Q: The target is 2,3,4,5-tetrahydropyridine-2,6-dicarboxylate N-acetyltransferase, with this sequence: MENKKDSIVICPGARVLGNVEFGSDVSIWFNAVVRGDIESITIGNNSNVQDNCVIHCSNDFPVVIKDNVSIGHGAIIHGCTLEDNVLIGMNATVLNGAHISKNSIVGAGAVVSEGKEFPEGSLILGVPAKVVKQLSQEQIKHIQENADNYRELAKQYVEE

The starting minibinder is: QSSEEELKEILLRMGFSEDEADEAIQSIQFYLNPDEFERIVKELSELLEQGNEDEVFMLLFIQ

Here is the predicted structure of the unmutated complex.
Amino acid sequence: MENKKDSIVICPGARVLGNVEFGSDVSIWFNAVVRGDIESITIGNNSNVQDNCVIHCSNDFPVVIKDNVSIGHGAIIHGCTLEDNVLIGMNATVLNGAHISKNSIVGAGAVVSEGKEFPEGSLILGVPAKVVKQLSQEQIKHIQENADNYRELAKQYVEE
Amino acid sequence: QSSEEELKEILLRMGFSEDEADEAIQSIQFYLNPDEFERIVKELSELLEQGNEDEVFMLLFIQ
Repeated sequence: MENKKDSIVICPGARVLGNVEFGSDVSIWFNAVVRGDIESITIGNNSNVQDNCVIHCSNDFPVVIKDNVSIGHGAIIHGCTLEDNVLIGMNATVLNGAHISKNSIVGAGAVVSEGKEFPEGSLILGVPAKVVKQLSQEQIKHIQENADNYRELAKQYVEE
Repeated sequence: QSSEEELKEILLRMGFSEDEADEAIQSIQFYLNPDEFERIVKELSELLEQGNEDEVFMLLFIQ
């Protein structure tokens, strides 16, 4: 597997602006907006930003996305930290200063309030979002598998 | 037995506690298509009977 920056895929319609740093094997999917014009945005290795996502910051709230993170269609990631092997469900919103600990799932449509932190391996659901359950090792493995699958899928859209 | 009760039974069989299942159902019901809820729950029940617990989890919580 290539571990170089040239393995980054940016699909048609996506907009990547400002101070954005990528790890290896990152994919930014159709019409996503990644705008690092107020604070920096870092997206770690093997992470994917799916269709129509918005990633943006407020003053003092950079976005830090670590490795093996999947960010579902239409999610809003704003001024927060997503640790390794996190899955953000489609249409979820994660607000300034929130911290999603490793091996966690934020369910589809959830709203994670500003500054919230959760234990590792949490299933986080609802509006406002809260921990519903701790994930099993098998469920945590599926998060990694999802990220790997998106890396493979992104290869069909490799261009410049 | 209502579709909500059937969904709870599915979650309990997947290792959710009573309280965990009740919390999850509030979220799941809010997001699932109400016109399709009965059909979706029946499909999940069938998958679980086939031993496909991982697929049930993925359909409920992973894209």

A: Every structure and binding effect discussed here is computed, and none is measured.

Q: What happens with Y to I at position 31, N to S at position 33 and D to K at position 54 of the binder?

A: Predicted affinity is about unchanged, so the starting design remains the reference for comparison. In helix 4, D54 sits near the target's like-charged E138, whereas K54 forms a salt bridge with target E145, still touching H142. In helix 2, I31 keeps the tyrosine's contact with target G109 but loses A108. Loop position 33 makes no lasting contact either way. Gains and losses may cancel.

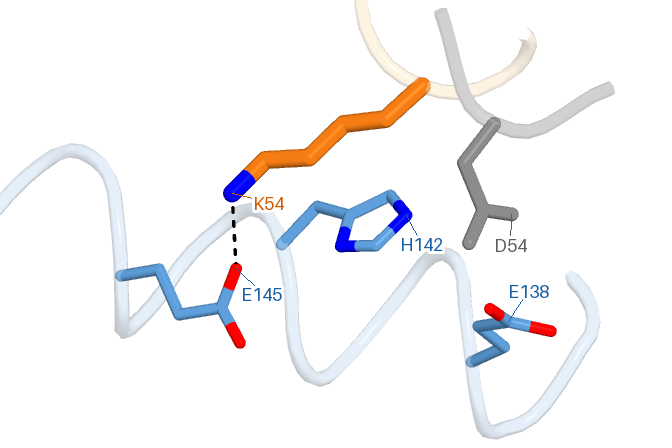
D to K at position 54 beside target E138, H142 and E145, with the old side chain gray, the new one orange and target residues blue. The close-ups each come from a single predicted structure, whose polar contacts are dashed; a bond that most other predictions lack is treated as absent in the text.

Q: How about F to W at position 16?

A: This variant scores above the reference and takes its place. Either ring at this loop position rests against target L123 and K133. The larger indole may cover them more fully, though the unchanged contacts don't establish that.

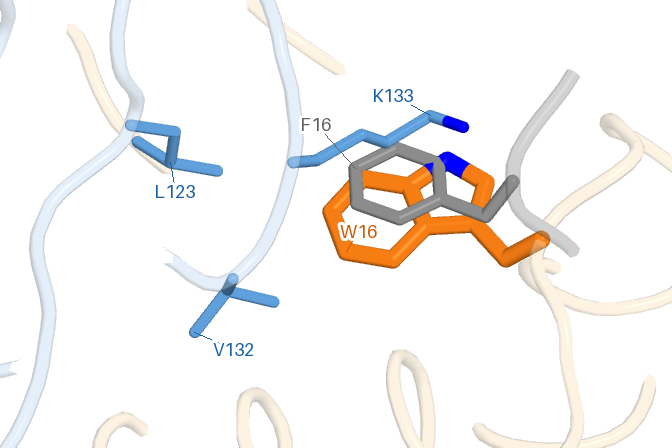
F to W at position 16, with target L123, V132 and K133.

Q: What of E to I at position 23, F to E at position 57 and Q to F at position 63?

A: Predicted affinity is far lower, and the binder cannot be placed reliably. In the reference, E23 pairs with target K130, Q63 touches target G89 and M90, and F57 in helix 4 lies against target I105, L135 and Q139. Putting a charge on that largely nonpolar patch is plausibly costly, but any of the replacements could contribute.

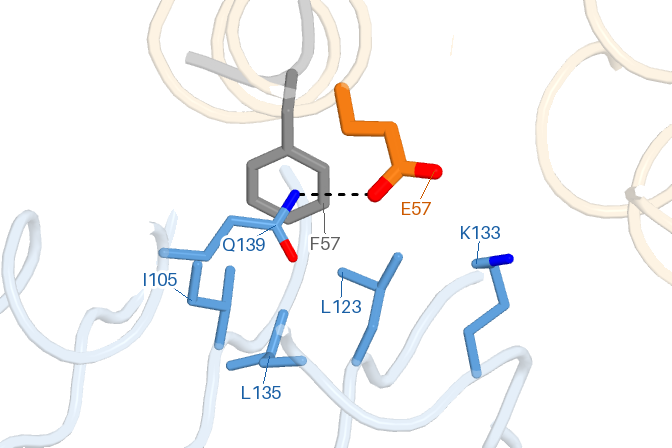
F to E at position 57, with target I105, L123, K133, L135 and Q139.

Q: And E to K at position 20, S to T at position 27 and F to Y at position 57?

A: By the model, this variant is much less likely to bind, and its placement is uncertain. Lysine puts a positive charge where E20 has a salt bridge to target K133. Threonine adds bulk beside target L125, and tyrosine brings a hydroxyl toward the patch around target I105. Each could hurt, and their effects can't be separated.

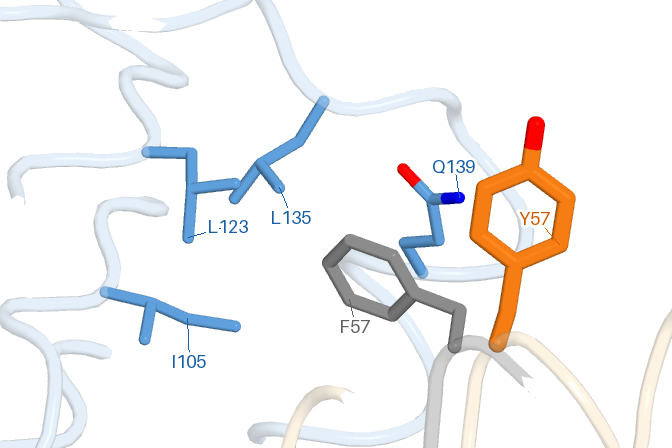
F to Y at position 57, overlaid on the earlier design's pose, with target I105, L123, L135 and Q139.

Q: What does F to Y at position 61 do alone?

A: It scores far below the reference, with no dependable bound structure. F61, in helix 4, sits against target L123 and L125. Tyrosine adds only a hydroxyl, which suggests that this leucine surface lacks the room or the hydrogen-bond partner to accommodate it.

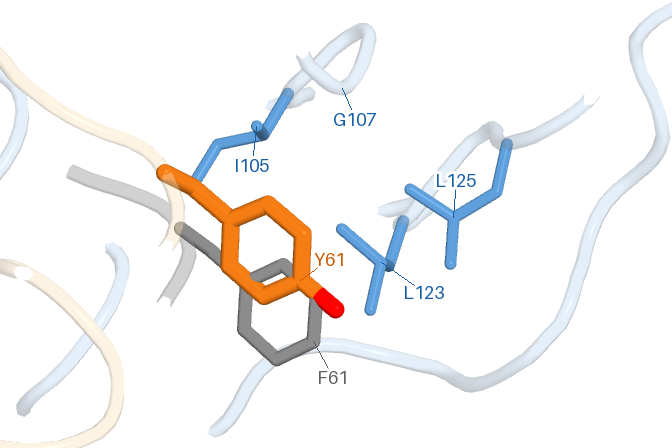
F to Y at position 61, with target I105, G107, L123 and L125.

Q: And F to Q at position 30?

A: Predicted affinity is higher, and this becomes the reference. F30, in helix 2, has no persistent contact with the target, while glutamine hydrogen-bonds to the backbone of target V127. Binder D54 also picks up contact with target H142. The gain probably comes from exchanging an idle ring for an amide that can satisfy a backbone group.

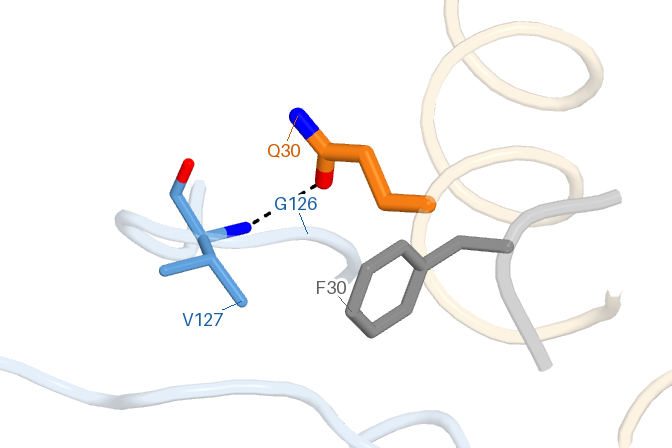
F to Q at position 30, with target G126 and V127.

Q: How does S to R at position 27 fare?

A: It is expected to be a weaker binder, so serine stays. S27, in helix 2, simply touches target L125. Arginine hydrogen-bonds to the target backbone at L125 and P128 and spreads over G126 and K130, but that brings two positive charges together. Binder I62 also loses target H142 and N146. Repulsion and crowding may outweigh the new bonds.

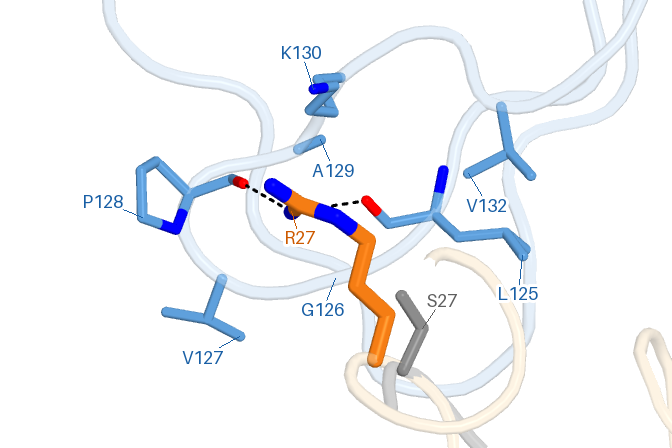
S to R at position 27, with target L125 through K130 and V132.

Q: What about W to F at position 16, Y to R at position 31 and D to K at position 54?

A: The combination is superior by the score and is carried forward. F16 keeps target L123 and K133. R31 holds target A108 but gives up the tyrosine's contact with G109 and hydrogen bond to N91. K54 trades a hydrogen bond to target H142 and an unfavorable approach to E138 for a salt bridge with E145.

Binder F61 and I62 gain backbone hydrogen bonds to target A108 and M90, respectively, while some packing on target H142 and N146 is lost. No single replacement earns the credit: tryptophan scores above phenylalanine when compared alone, and K54 also appears in a variant that merely ties.

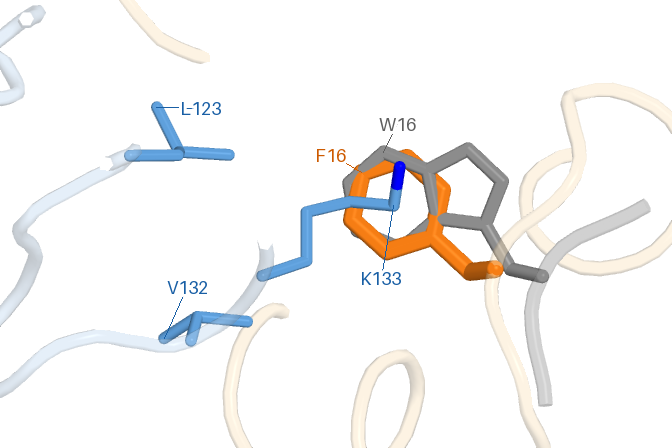
W to F at position 16, with target L123, V132 and K133.

Q: Suppose the replacements are E to S at position 20, Q to W at position 30 and K to S at position 54?

A: Predicted affinity is much lower. S20 gains a hydrogen bond to the backbone of target V132 but leaves K133. W30 touches target G109 instead of bonding to V127, and S54 loses target H142 and E145. Binder R31 also parts from target A108, and binder I62 loses its backbone bond to target M90. The lost polar pairings probably matter collectively.

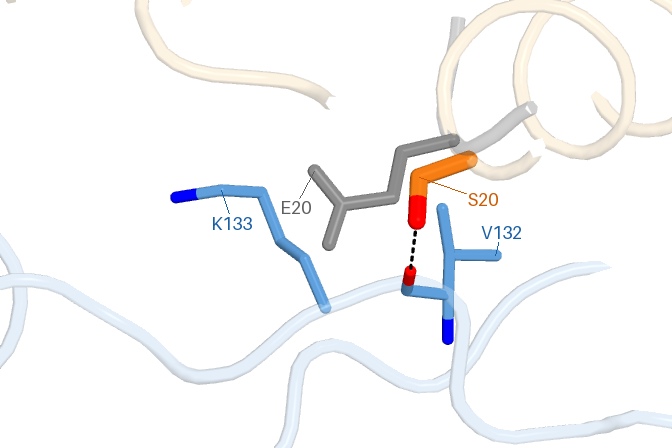
E to S at position 20, with target V132 and K133.

Q: What comes of S to V at position 27, F to H at position 61 and I to W at position 62?

A: This variant is far inferior by the score, and the model finds no trustworthy pose. Histidine is more polar than the phenylalanine lying on target L123 and L125. Tryptophan may be too large for the place I62 fills against target L87 and I105, and valine adds a branch beside target L125.

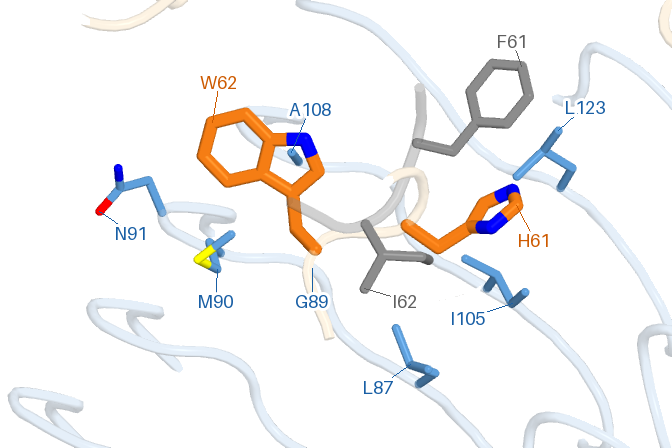
I to W at position 62 and F to H at position 61, with target residues including L87, M90, I105, A108 and L123.

Q: And A to F at position 24, S to V at position 27 and F to L at position 61?

A: A much weaker binder is expected, with no reliable structure to inspect. A24, in helix 2, only grazes target L125 and V132, yet a ring may not fit there, especially alongside V27. Leucine keeps position 61 nonpolar but lacks the flat aromatic face. Which change matters most is unresolved.

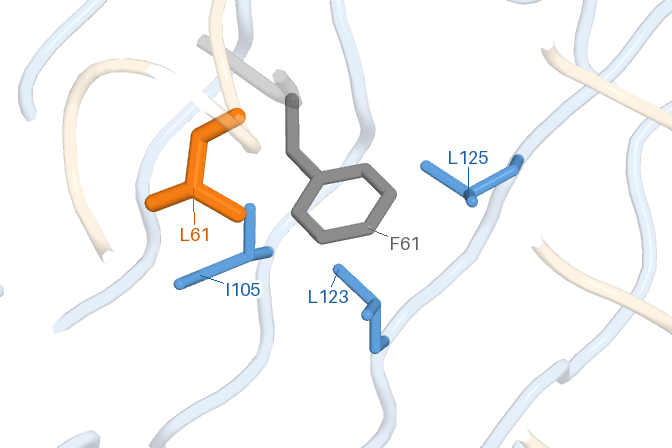
F to L at position 61, with target I105, L123 and L125.

Q: How about Q to E at position 26, S to A at position 27 and L to A at position 44?

A: Binding is more likely, by the model, making this the new reference. A27 touches target L125 as serine does, and alanine both suits a nonpolar neighbor and favors a helix. Unlike Q26, E26 just reaches target K130, perhaps adding some attraction. Position 44, in helix 3, has no stable target contact either way. Binder F61 loses target L123, and the net gain can't be assigned to one replacement.

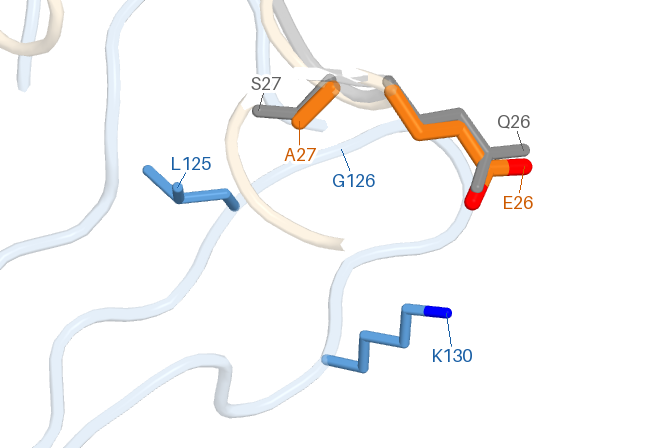
S to A at position 27 and Q to E at position 26, with target L125, G126 and K130.

Q: What follows from E to S at position 18, E to D at position 23 and E to R at position 55?

A: The variant scores about level with the reference, which stays. In helix 2, D23 keeps the glutamate's contacts with target K130 and V132 and adds a salt bridge to that lysine, without evident benefit. Positions 18 and 55 don't engage the target consistently before or after.

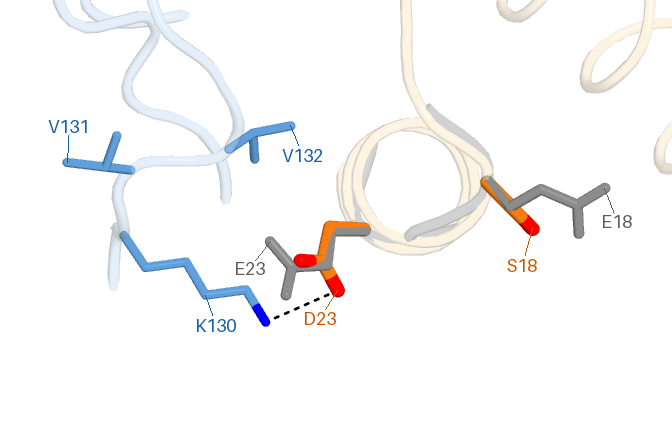
E to D at position 23 and E to S at position 18, with target K130, V131 and V132.

Q: What about A to L at position 27, F to Y at position 61 and I to Y at position 62?

A: It scores far below the reference. L27 extends beyond target L125 to G126 and K130, Y61 lies on target L123 and L125, and Y62 hydrogen-bonds to target Q50 while leaving I105. These mostly added contacts don't explain the drop, though it agrees with the result for Y61 alone.

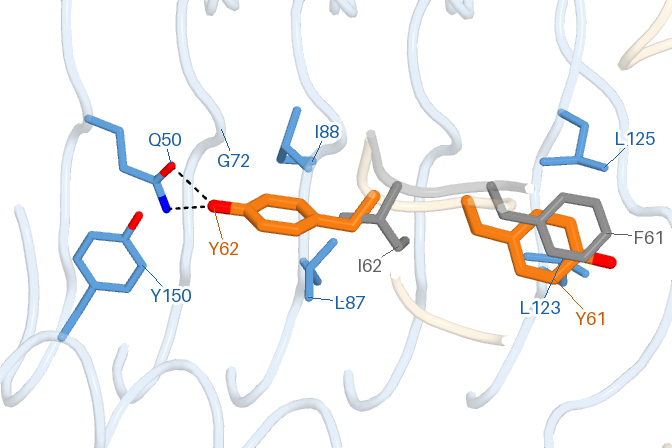
I to Y at position 62 and F to Y at position 61, with target residues including Q50, G72, L87, L123 and L125.

Q: And F to D at position 57 by itself?

A: Predicted affinity is lower. Aspartate hydrogen-bonds to target Q139 but gives up the ring's packing against I105, L123 and Q139. A small charged group seems a poor substitute for that nonpolar cover, even with binder F61 regaining target L123.

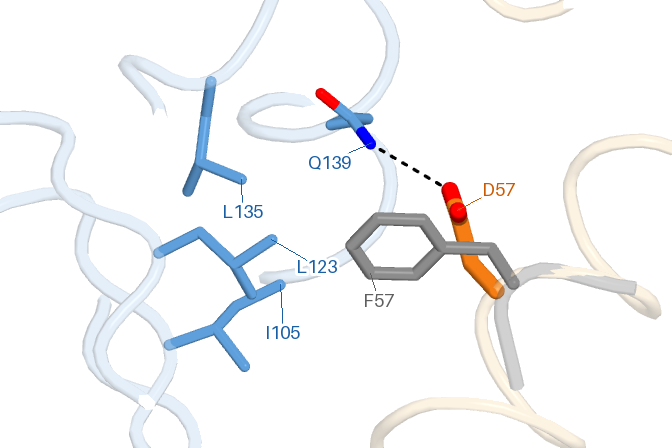
F to D at position 57, with target I105, L123, L135 and Q139.

Q: What happens with E to V at position 20, E to K at position 26 and K to R at position 54?

A: The result is inferior by the score. R54 preserves the lysine's contacts with target H142 and E145. V20 keeps target K133 but loses V132, and K26 loses the slight contact with target K130. Binder E23 exchanges its packing for a salt bridge to that lysine. Removing acids near the target's lysines is a plausible cause, though not an isolated one.

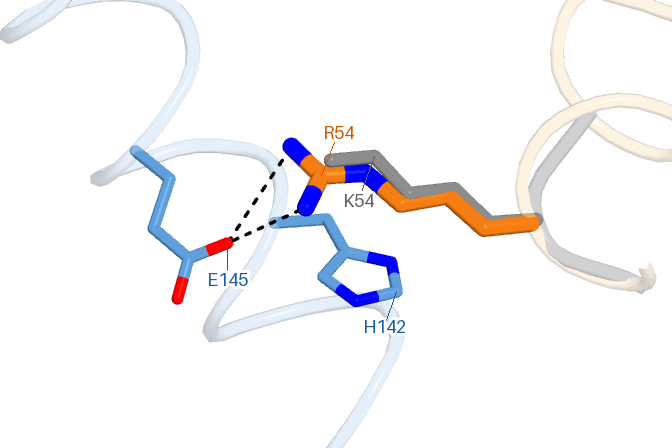
K to R at position 54, with target H142 and E145.

Q: Which design ranks highest overall?

A: The current reference, which differs from the start by carrying E26, A27, Q30, R31, A44 and K54. Its predicted affinity is far higher than the starting design's, and its interface is modelled with confidence. Its sequence is: QSSEEELKEILLRMGFSEDEADEAIEAIQQRLNPDEFERIVKEASELLEQGNEKEVFMLLFIQ

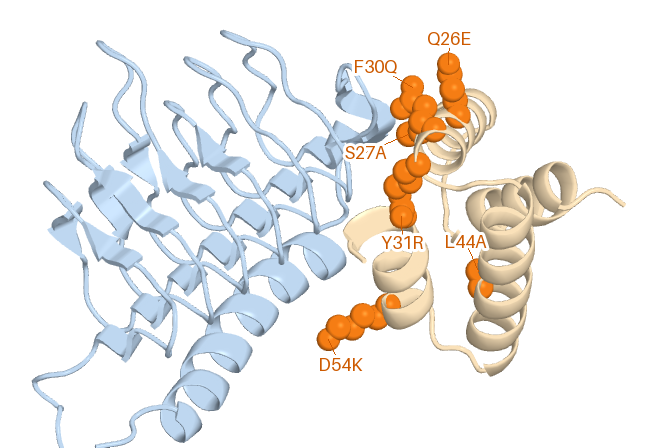
The final complex, with the target pale blue, the binder pale orange and side chains that differ from the start as orange spheres.

Q: So what does this target want from a binder?

A: The predictions favor nonpolar cover over target L87, I105, L123 and L125, supplied by binder F57, F61 and I62, an aromatic ring at position 16 and a small residue such as alanine at 27. Around that core, they favor glutamine at 30 to bond with the backbone of target V127. With less certainty, they favor acids at 20, 23 and 26 facing target K130 and K133, and a positive residue at 54 facing target E145.

They disfavor tyrosine at binder position 61, an acid at 57 and arginine at 27. Bulky rings at 24 or 62 also look risky, though that evidence comes only from combined replacements.